# Seminar: Changing a Minibinder for a TonB C-Terminal Domain Protein

Our target was a TonB C-terminal domain-containing protein from Flavobacteriaceae; the sequence shown may be one domain of it: MNKILLLLFVTSVCFSQSDGVKMISDKIKSSEQTRFDSIAKSLNYKGGDQIKVTVLFTINDNGDIMDIMARSVHPEFEKEAIRVVSELPKMVPAEYNGKRISQKYTLPLVFEIETEKEKAKRLRKEKKQEESQKK

The starting binder was a 78-residue minibinder: DEKLKEFLKAMEPVVRELLKEDGLDSDDFELEALPFVNGGALVFVTIPNPEDGEMESVQLFFFENKDEFEEAYNEVVQ

Nobody measured binding here: every structure and every effect I describe came out of a structure prediction model.

## Trial 1: Positions 36, 64 and 71

When we introduced isoleucine in place of Phe36, arginine in place of Glu64 and aspartate in place of Glu71, what we saw was much looser predicted binding. In the parent sequence, Phe36 on strand 1 lay against the target's Pro89 and Met91, loop residue Glu64 touched its Lys3, and Glu71 on helix 2 formed a salt bridge with its Lys27. The variant gave no pose worth trusting, so its new contacts are unknown. Arginine near Lys3 may have hurt by setting like charges together. The parent stayed.

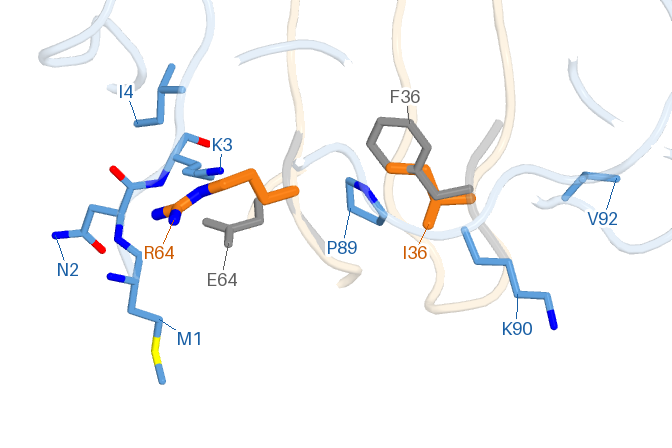
Isoleucine in place of Phe36 and arginine in place of Glu64, laid onto the earlier design's pose, with old side chains gray, new ones orange and target residues, including Lys3, Pro89 and Lys90, blue. Dashes in these pictures mark polar contacts in a single prediction; the text follows the consensus of the predictions, so the two can differ.

## Trial 2: Positions 34, 37 and 56

Given isoleucine in place of Leu34, glutamate in place of Val37 and lysine in place of Glu56, the model expected diminished binding. Leu34 on strand 1 had packed among the target's Phe57, Met91 and Tyr105. Loop residue Val37 had paired backbone to backbone with Lys90, and Glu56 on strand 3 had bridged to Lys52. No reliable pose emerged for the variant. Lysine at 56 would probably repel Lys52, though the three changes cannot be separated. None was kept.

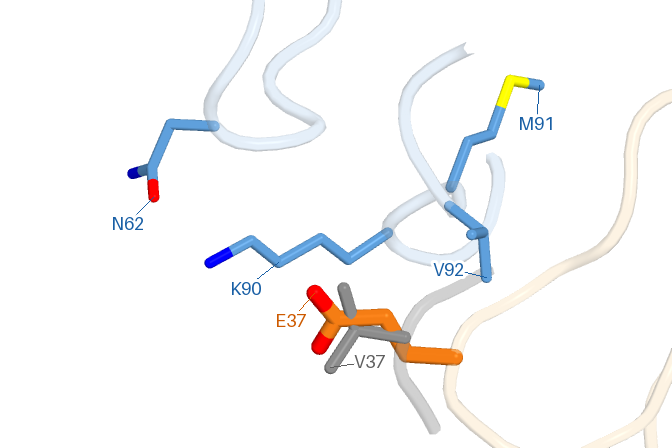
Glutamate in place of Val37, with the target's Asn62, Lys90, Met91 and Val92.

## Trial 3: Positions 36 and 61

Predicted binding strength for the variant with histidine in place of Phe36 and asparagine in place of Phe61 seemed far lower than for the parent sequence. Both phenylalanines had met greasy parts of the target: Phe36 touched Pro89 and Met91, while Phe61 on strand 3 sat against Ile24 and Ile28. The model could not place the variant with confidence. The likely trouble was polarity, since both newcomers are more polar than phenylalanine. The parent was unchanged.

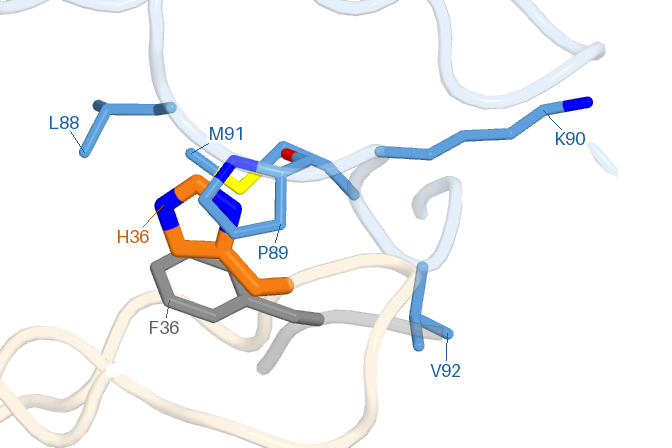
Histidine in place of Phe36, laid onto the earlier design's pose, with target residues Leu88 to Val92.

## Trial 4: Positions 37 and 57

With glutamine in place of Val37 and valine in place of Ser57, the target was predicted to be held more tightly. Gln37 kept the backbone pairing with the target's Lys90, and its side chain added hydrogen bonds to the backbone of Asn62 and Met91. Val57, on strand 3, kept its backbone bonds to Pro108 and Val110 and now touched Leu109 as well. The pose shifted, and Glu71 lost its salt bridge with Lys27. Glutamine's ability to hydrogen bond plausibly suited this stretch, but the two changes were not tested apart. Both were carried into the new parent sequence.

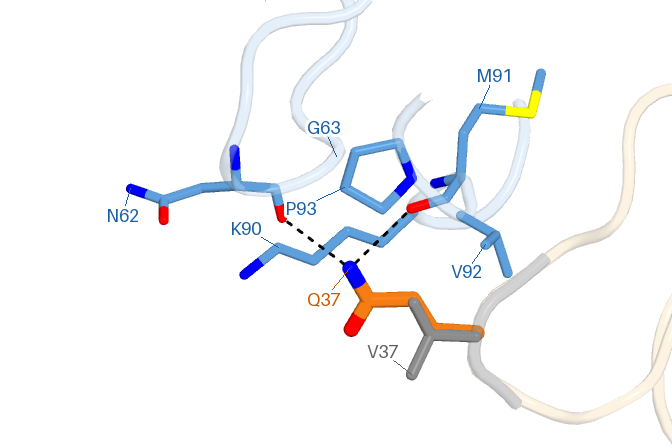
Glutamine in place of Val37, with the old binder laid onto the new pose and the target's Asn62, Gly63 and Lys90 to Pro93.

## Trial 5: Positions 42 and 72

When we introduced serine in place of Leu42 and leucine in place of Ala72, what we saw was looser predicted binding. Leu42, on strand 2, had only brushed the target's Leu88, and serine made no lasting contact. Leu72, on helix 2, gained Met23, Ile24 and Lys27, where alanine had touched nothing steadily. Elsewhere, Phe44 gained Leu109 while Leu34 lost Met91. Added grease on helix 2 evidently did not make up the difference, and the contacts do not settle why. Neither change was kept.

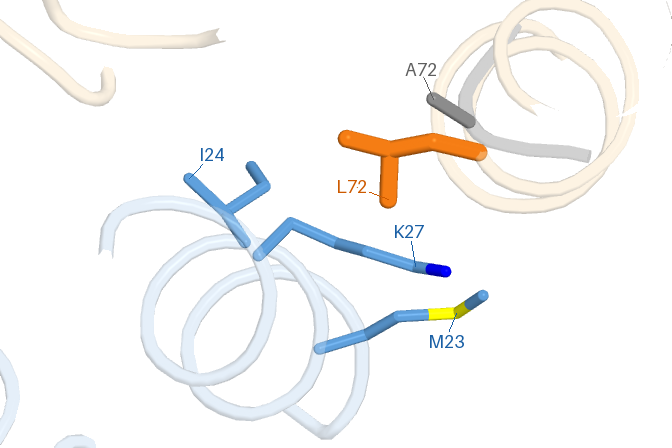
Leucine in place of Ala72, with the old binder laid onto the new pose and the target's Met23, Ile24 and Lys27.

## Trial 6: Positions 14, 21, 58 and 59

Given alanine in place of Val14, glutamine in place of Glu21, arginine in place of Val58 and lysine in place of Gln59, the model expected improved binding. On strand 3, Arg58 packed against the target's Val110 and formed a salt bridge with Glu112, where valine had made no steady contact. Opposite charges probably helped there. On helix 1, Ala14 now met Val21. Positions 21 and 59 lacked steady contacts before and after, and the pose moved, so credit stays shared. All four changes joined the parent sequence.

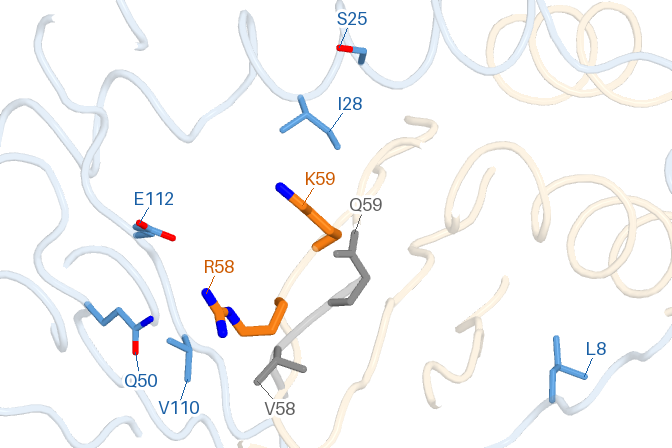
Arginine in place of Val58 and lysine in place of Gln59, near target residues including Ile28, Val110 and Glu112.

## Trial 7: Positions 4 and 36

Predicted binding strength for the variant with lysine in place of Leu4 and asparagine in place of Phe36 seemed lower than for the parent sequence. Residue 4, on helix 1, had no steady contact either way. Asn36 still touched the target's Pro89 and Met91, but the pose shifted and neighboring Leu34 lost Ile59 and Met91. Asparagine is smaller and more polar than phenylalanine, which may suit this greasy patch poorly. The parent stayed.

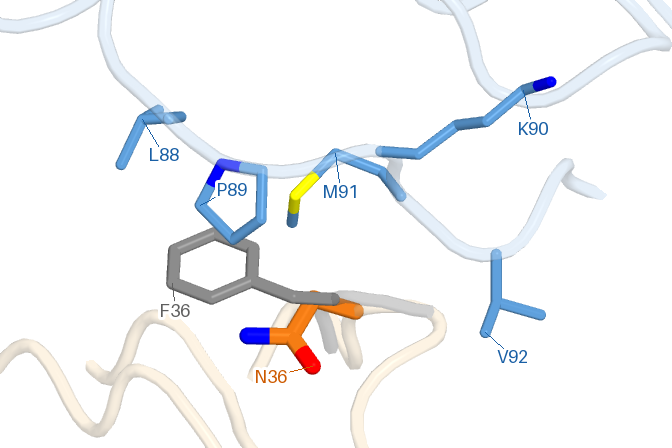
Asparagine in place of Phe36, with target residues Leu88 to Val92.

## Trial 8: Positions 18, 36 and 57

Had threonine in place of Leu18, tryptophan in place of Phe36 and leucine in place of Val57 been adopted, the target would, by prediction, have been held much more weakly. Leu18 on helix 1 had grazed the target's Val21, Ser25 and Ile28; Phe36 had packed on Pro89 and Met91; Val57 had held backbone bonds to Pro108 and Val110. The variant's pose was too uncertain to read. Tryptophan is still aromatic, so its extra bulk may have been the problem. Nothing was carried forward.

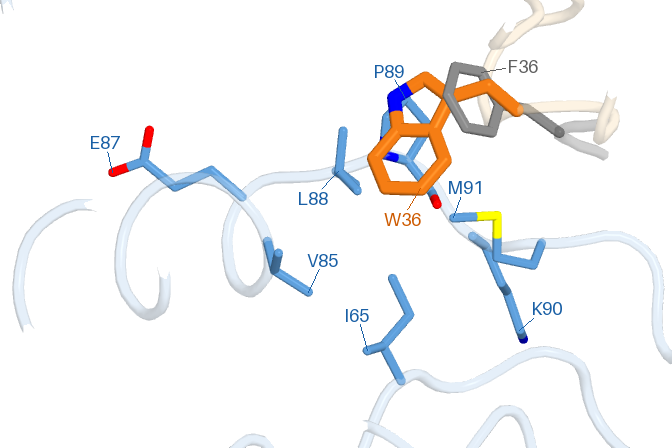
Tryptophan in place of Phe36, laid onto the earlier design's pose, near target residues including Leu88, Pro89 and Met91.

## Trial 9: Positions 32, 56 and 62

When we introduced phenylalanine in place of the binder's Glu32, aspartate in place of Glu56 and arginine in place of Phe62, what we saw was tighter predicted binding. Phe32, on strand 1, packed on the target's Leu107, where glutamate had made no steady contact. Asp56 kept Val110 and formed a salt bridge with Lys52. Arg62, on strand 3, gave up Leu88 and Pro89 for a salt bridge with the target's own Glu32. As the pose shifted, Phe36 and Leu42 both gained Leu88. Better matching of grease and charge is a fair inference, though no single change earns the credit. All three were kept.

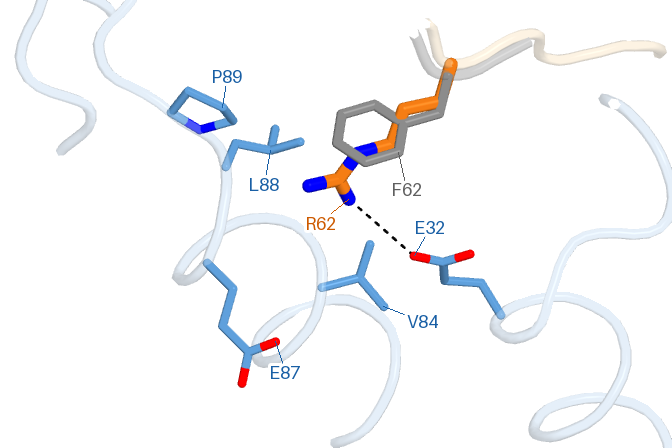
Arginine in place of Phe62, with the target's Glu32, Val84, Glu87, Leu88 and Pro89.

## Trial 10: Positions 50 and 75

Given lysine in place of Pro50 and alanine in place of Glu75, the model expected binding that was essentially unaltered. Residue 50, in a loop, touched nothing steadily before or after. On helix 2, Glu75 had packed on the target's Met23, whereas the smaller alanine merely skimmed Ser16 and Gly20. The binder's Asp52 gained a salt bridge with the target's Lys52, which may have offset that loss. The parent sequence was retained.

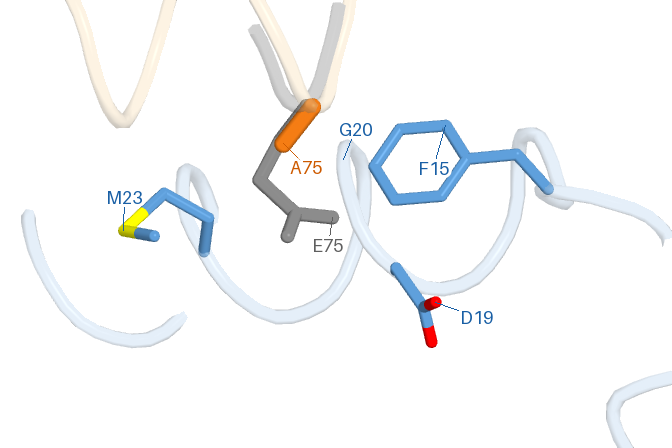
Alanine in place of Glu75, with the target's Phe15, Asp19, Gly20 and Met23.

## Trial 11: Positions 32, 37, 42 and 44

Predicted binding strength for the variant with alanine in place of Phe32, tyrosine in place of Gln37, valine in place of Leu42 and arginine in place of Phe44 seemed far lower than for the parent sequence. Phe32 and Phe44, on neighboring strands, had both packed on the target's Leu107; Leu42 had met Leu88, and Gln37 had bonded to the backbone of Asn62 and Met91. No dependable pose replaced these. Arginine's charge was probably a poor match for Leu107, but four changes came together. All were dropped.

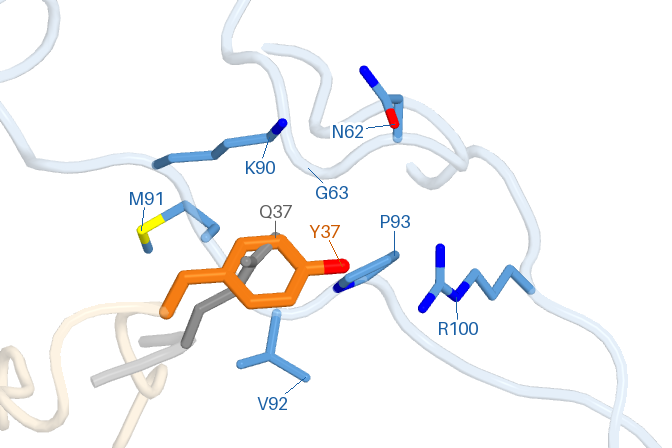
Tyrosine in place of Gln37, near target residues including Asn62, Lys90 and Met91.

## Trial 12: Positions 34 and 62

Had valine in place of Leu34 and leucine in place of Arg62 been adopted, the target would, by prediction, have been held much more weakly. Val34 kept the target's Met91 but lost Phe57 and Tyr105. Leu62 touched Leu88, at the cost of the salt bridge with the target's Glu32. The pose also moved, and Phe36 and Leu42 both let go of Leu88. Uncharged leucine cannot replace arginine's charge pairing, a likely part of the loss. The parent stayed.

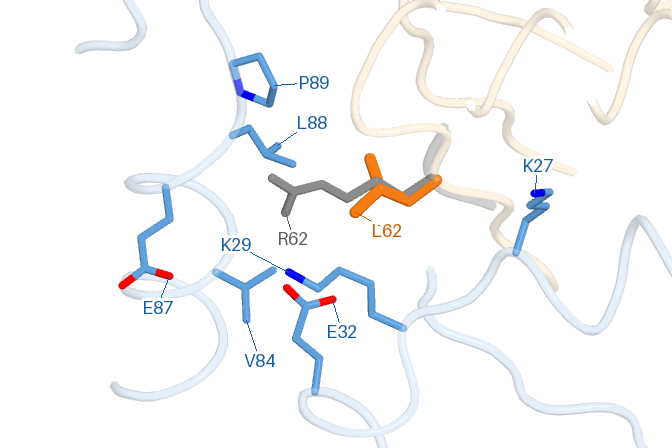
Leucine in place of Arg62, near target residues including Glu32, Leu88 and Pro89.

## Trial 13: Positions 17, 34, 58 and 62

When we introduced tryptophan in place of Glu17, tryptophan in place of Leu34, leucine in place of Arg58 and glutamate in place of Arg62, what we saw was much looser predicted binding. Trp17, on helix 1, still met the target's Val21, and Trp34 kept Phe57, Met91 and Tyr105. Leu58, however, only grazed Val110, and Glu62 lost the salt bridge with the target's Glu32. Two like charges near each other there probably did harm. No change was carried forward.

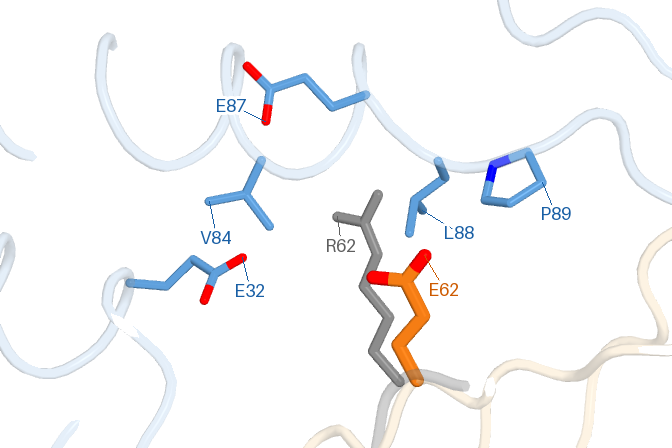
Glutamate in place of Arg62, with the target's Glu32, Val84, Glu87, Leu88 and Pro89.

## Trial 14: Positions 34, 56, 72 and 75

Given phenylalanine in place of Leu34, asparagine in place of Asp56, lysine in place of Ala72 and arginine in place of Glu75, the model expected diminished binding. Phe34 actually widened its reach, adding the target's Ile59 and Leu107. Lys72 kept Met23, but Arg75 lost it. Asn56 lost the salt bridge with Lys52, as expected of an uncharged side chain, and that may have contributed. Glu54 and Val57 also came away from Pro108. The parent sequence stood.

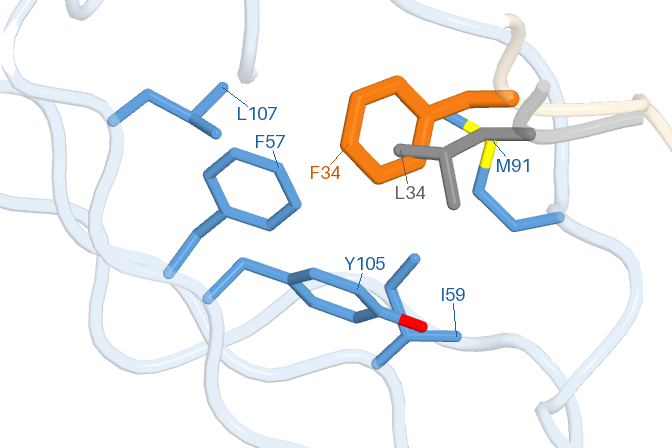
Phenylalanine in place of Leu34, with the target's Phe57, Ile59, Met91, Tyr105 and Leu107.

## Trial 15: Positions 32, 36 and 58

Predicted binding strength for the variant with tyrosine in place of Phe32, leucine in place of Phe36 and asparagine in place of Arg58 seemed far lower than for the parent sequence. Tyr32 lost the target's Leu107, Leu36 kept Pro89 and Met91 but lost Leu88, and Asn58 only skimmed Val110. Tyrosine's polar hydroxyl may have been unwelcome beside Leu107. All three contacts weakened together, so the blame cannot be divided. Nothing was kept.

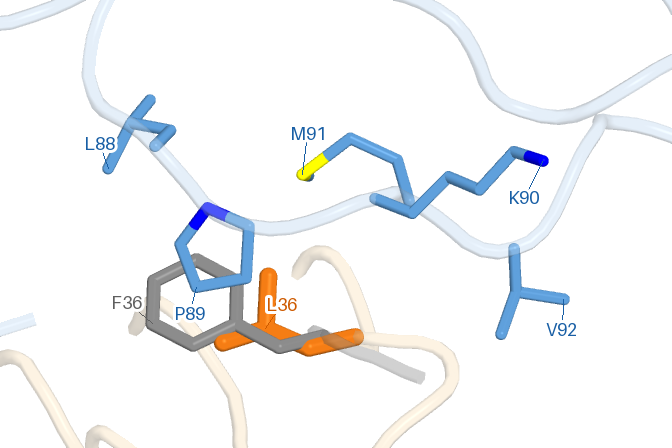
Leucine in place of Phe36, with target residues Leu88 to Val92.

## Trial 16: Positions 36, 58, 61 and 63

Had leucine in place of Phe36, glutamate in place of Arg58, tyrosine in place of Phe61 and leucine in place of Phe63 been adopted, the target would, by prediction, have been held more weakly. Leu36 again lost the target's Leu88, and Leu63, on strand 3, lost Lys27. Glu58 still packed on Val110, and Tyr61 still met Ile24 and Ile28. Leucine is smaller than phenylalanine and lacks its ring, which may explain the lost reach. The parent remained.

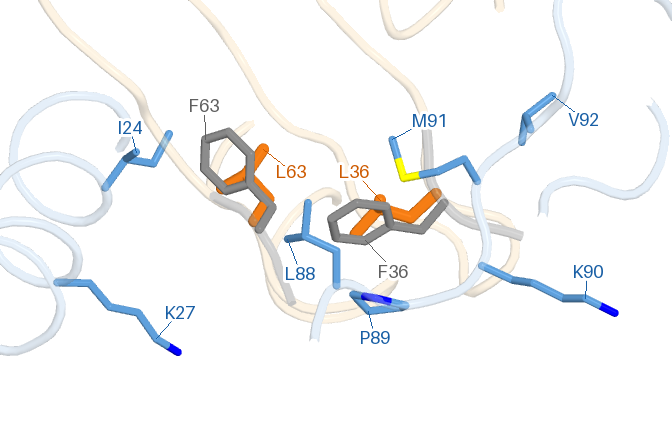
Leucine in place of Phe36 and of Phe63, near target residues including Lys27, Leu88 and Met91.

## Trial 17: Positions 34 and 61

When we introduced arginine in place of Leu34 and leucine in place of Phe61, what we saw was looser predicted binding. Arg34 held on to the target's Tyr105 but lost Phe57 and Met91; a charged side chain probably fits poorly among them. Leu61 kept both Ile24 and Ile28. In the shifted pose, Glu54 lost its salt bridge with Lys52 and its contact with Pro108. Neither change was carried forward.

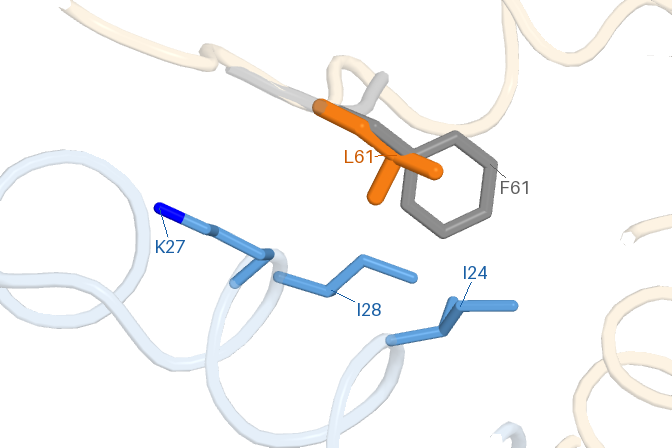
Leucine in place of Phe61, with the target's Ile24, Lys27 and Ile28.

## Trial 18: Positions 17, 34, 36 and 71

Given glutamine in place of Glu17, valine in place of Leu34, tryptophan in place of Phe36 and valine in place of Glu71, the model expected diminished binding. The binder's Gln17 kept the target's Val21 and added the target's own Gln17. Val34, smaller than leucine, retained only Met91, which may have cost packing. Trp36 kept Pro89 and Met91 but lost Leu88, and position 71 made no steady contact either way. A new salt bridge from the binder's Asp52 to the target's Lys52 did not rescue the variant. The parent stayed.

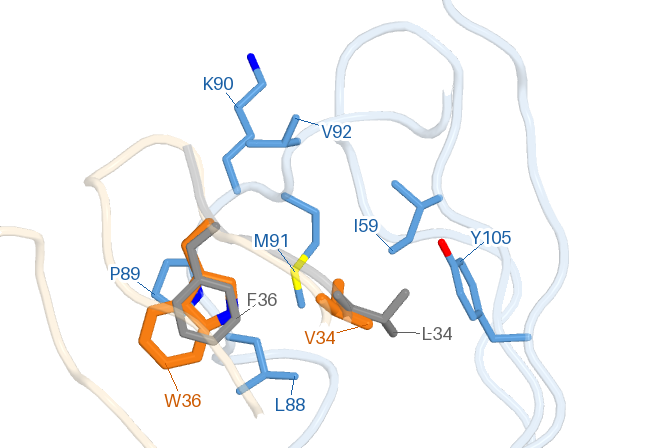
Tryptophan in place of Phe36 and valine in place of Leu34, near target residues including Leu88, Met91 and Tyr105.

## Trial 19: Positions 14, 21, 62 and 64

Predicted binding strength for the variant with leucine in place of Ala14, isoleucine in place of Gln21, tyrosine in place of Arg62 and valine in place of Glu64 seemed about level with the parent sequence. Tyr62 traded the salt bridge with the target's Glu32 for packing on Leu88 and Pro89, and that aromatic contact may have balanced the lost charge pair. Leu14 packed on Gly20; positions 21 and 64 stayed marginal. Phe36 lost Leu88. The parent sequence was not replaced.

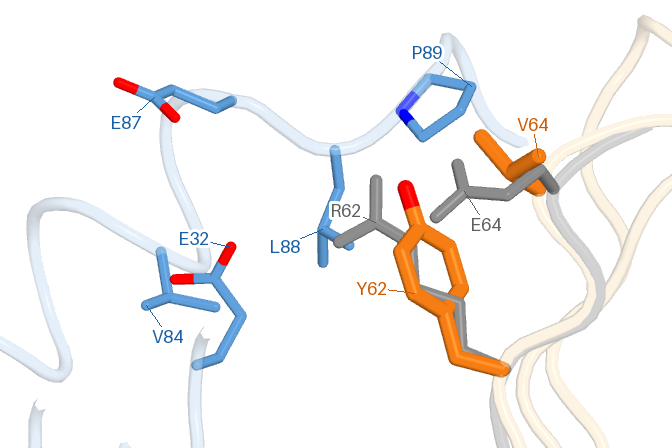
Tyrosine in place of Arg62 and valine in place of Glu64, with the target's Glu32, Val84, Glu87, Leu88 and Pro89.

## The overall best, and what this target wants

The best design was the parent sequence that came out of trial 9, predicted to bind far better than the start: DEKLKEFLKAMEPAVRELLKQDGLDSDDFELFALPFQNGGALVFVTIPNPEDGEMDVRKLFRFENKDEFEEAYNEVVQ

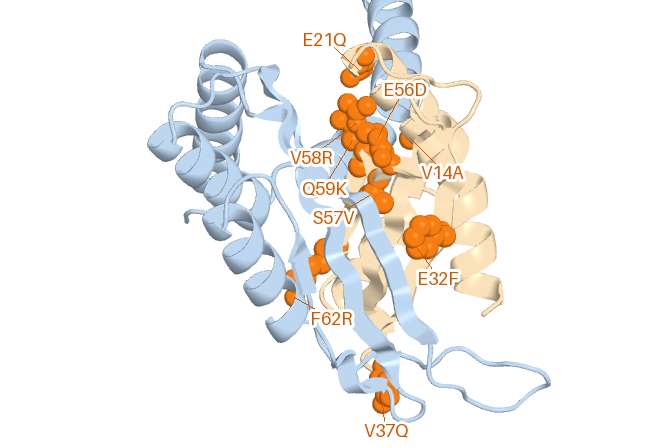
The whole final complex, target pale blue and binder pale orange, with side chains that differ from the start shown as orange spheres.

The predictions favor a greasy center on strand 1. Leu34 sits among the target's Phe57, Met91 and Tyr105, and Phe36 covers Leu88, Pro89 and Met91. Every replacement tried at either position belonged to a losing set, even those that kept or widened contacts, so contact alone is not a sufficient guide. Nearby, Phe32 and Phe44 suit Leu107, and Leu42 suits Leu88. On strand 3, Phe61 meets Ile24 and Ile28; asparagine there appeared in a much weaker variant.

Around that center, the predictions favor matched charge: acids at 54 and 56 facing Lys52, and arginine at 62 facing the target's Glu32. Tyrosine at 62 came in a set that held level, so that charge pair may be replaceable. Arginine at 58 is favored too, although its salt bridge with Glu112 is absent from the final pose, leaving its contact with Val110. At the edges, Gln37 bonds to the target's backbone, and Val57 keeps backbone pairing with Pro108 and Val110.

Helix 2 looks more forgiving: alanine at 75 was in a set that changed little. What to avoid, on this evidence, is charge at 34 or 44, polar side chains at 36, and lysine at 56 or glutamate at 62, where like charges would meet. Most of these changes were tried in company, so each lesson is a leaning to test alone, not a settled rule.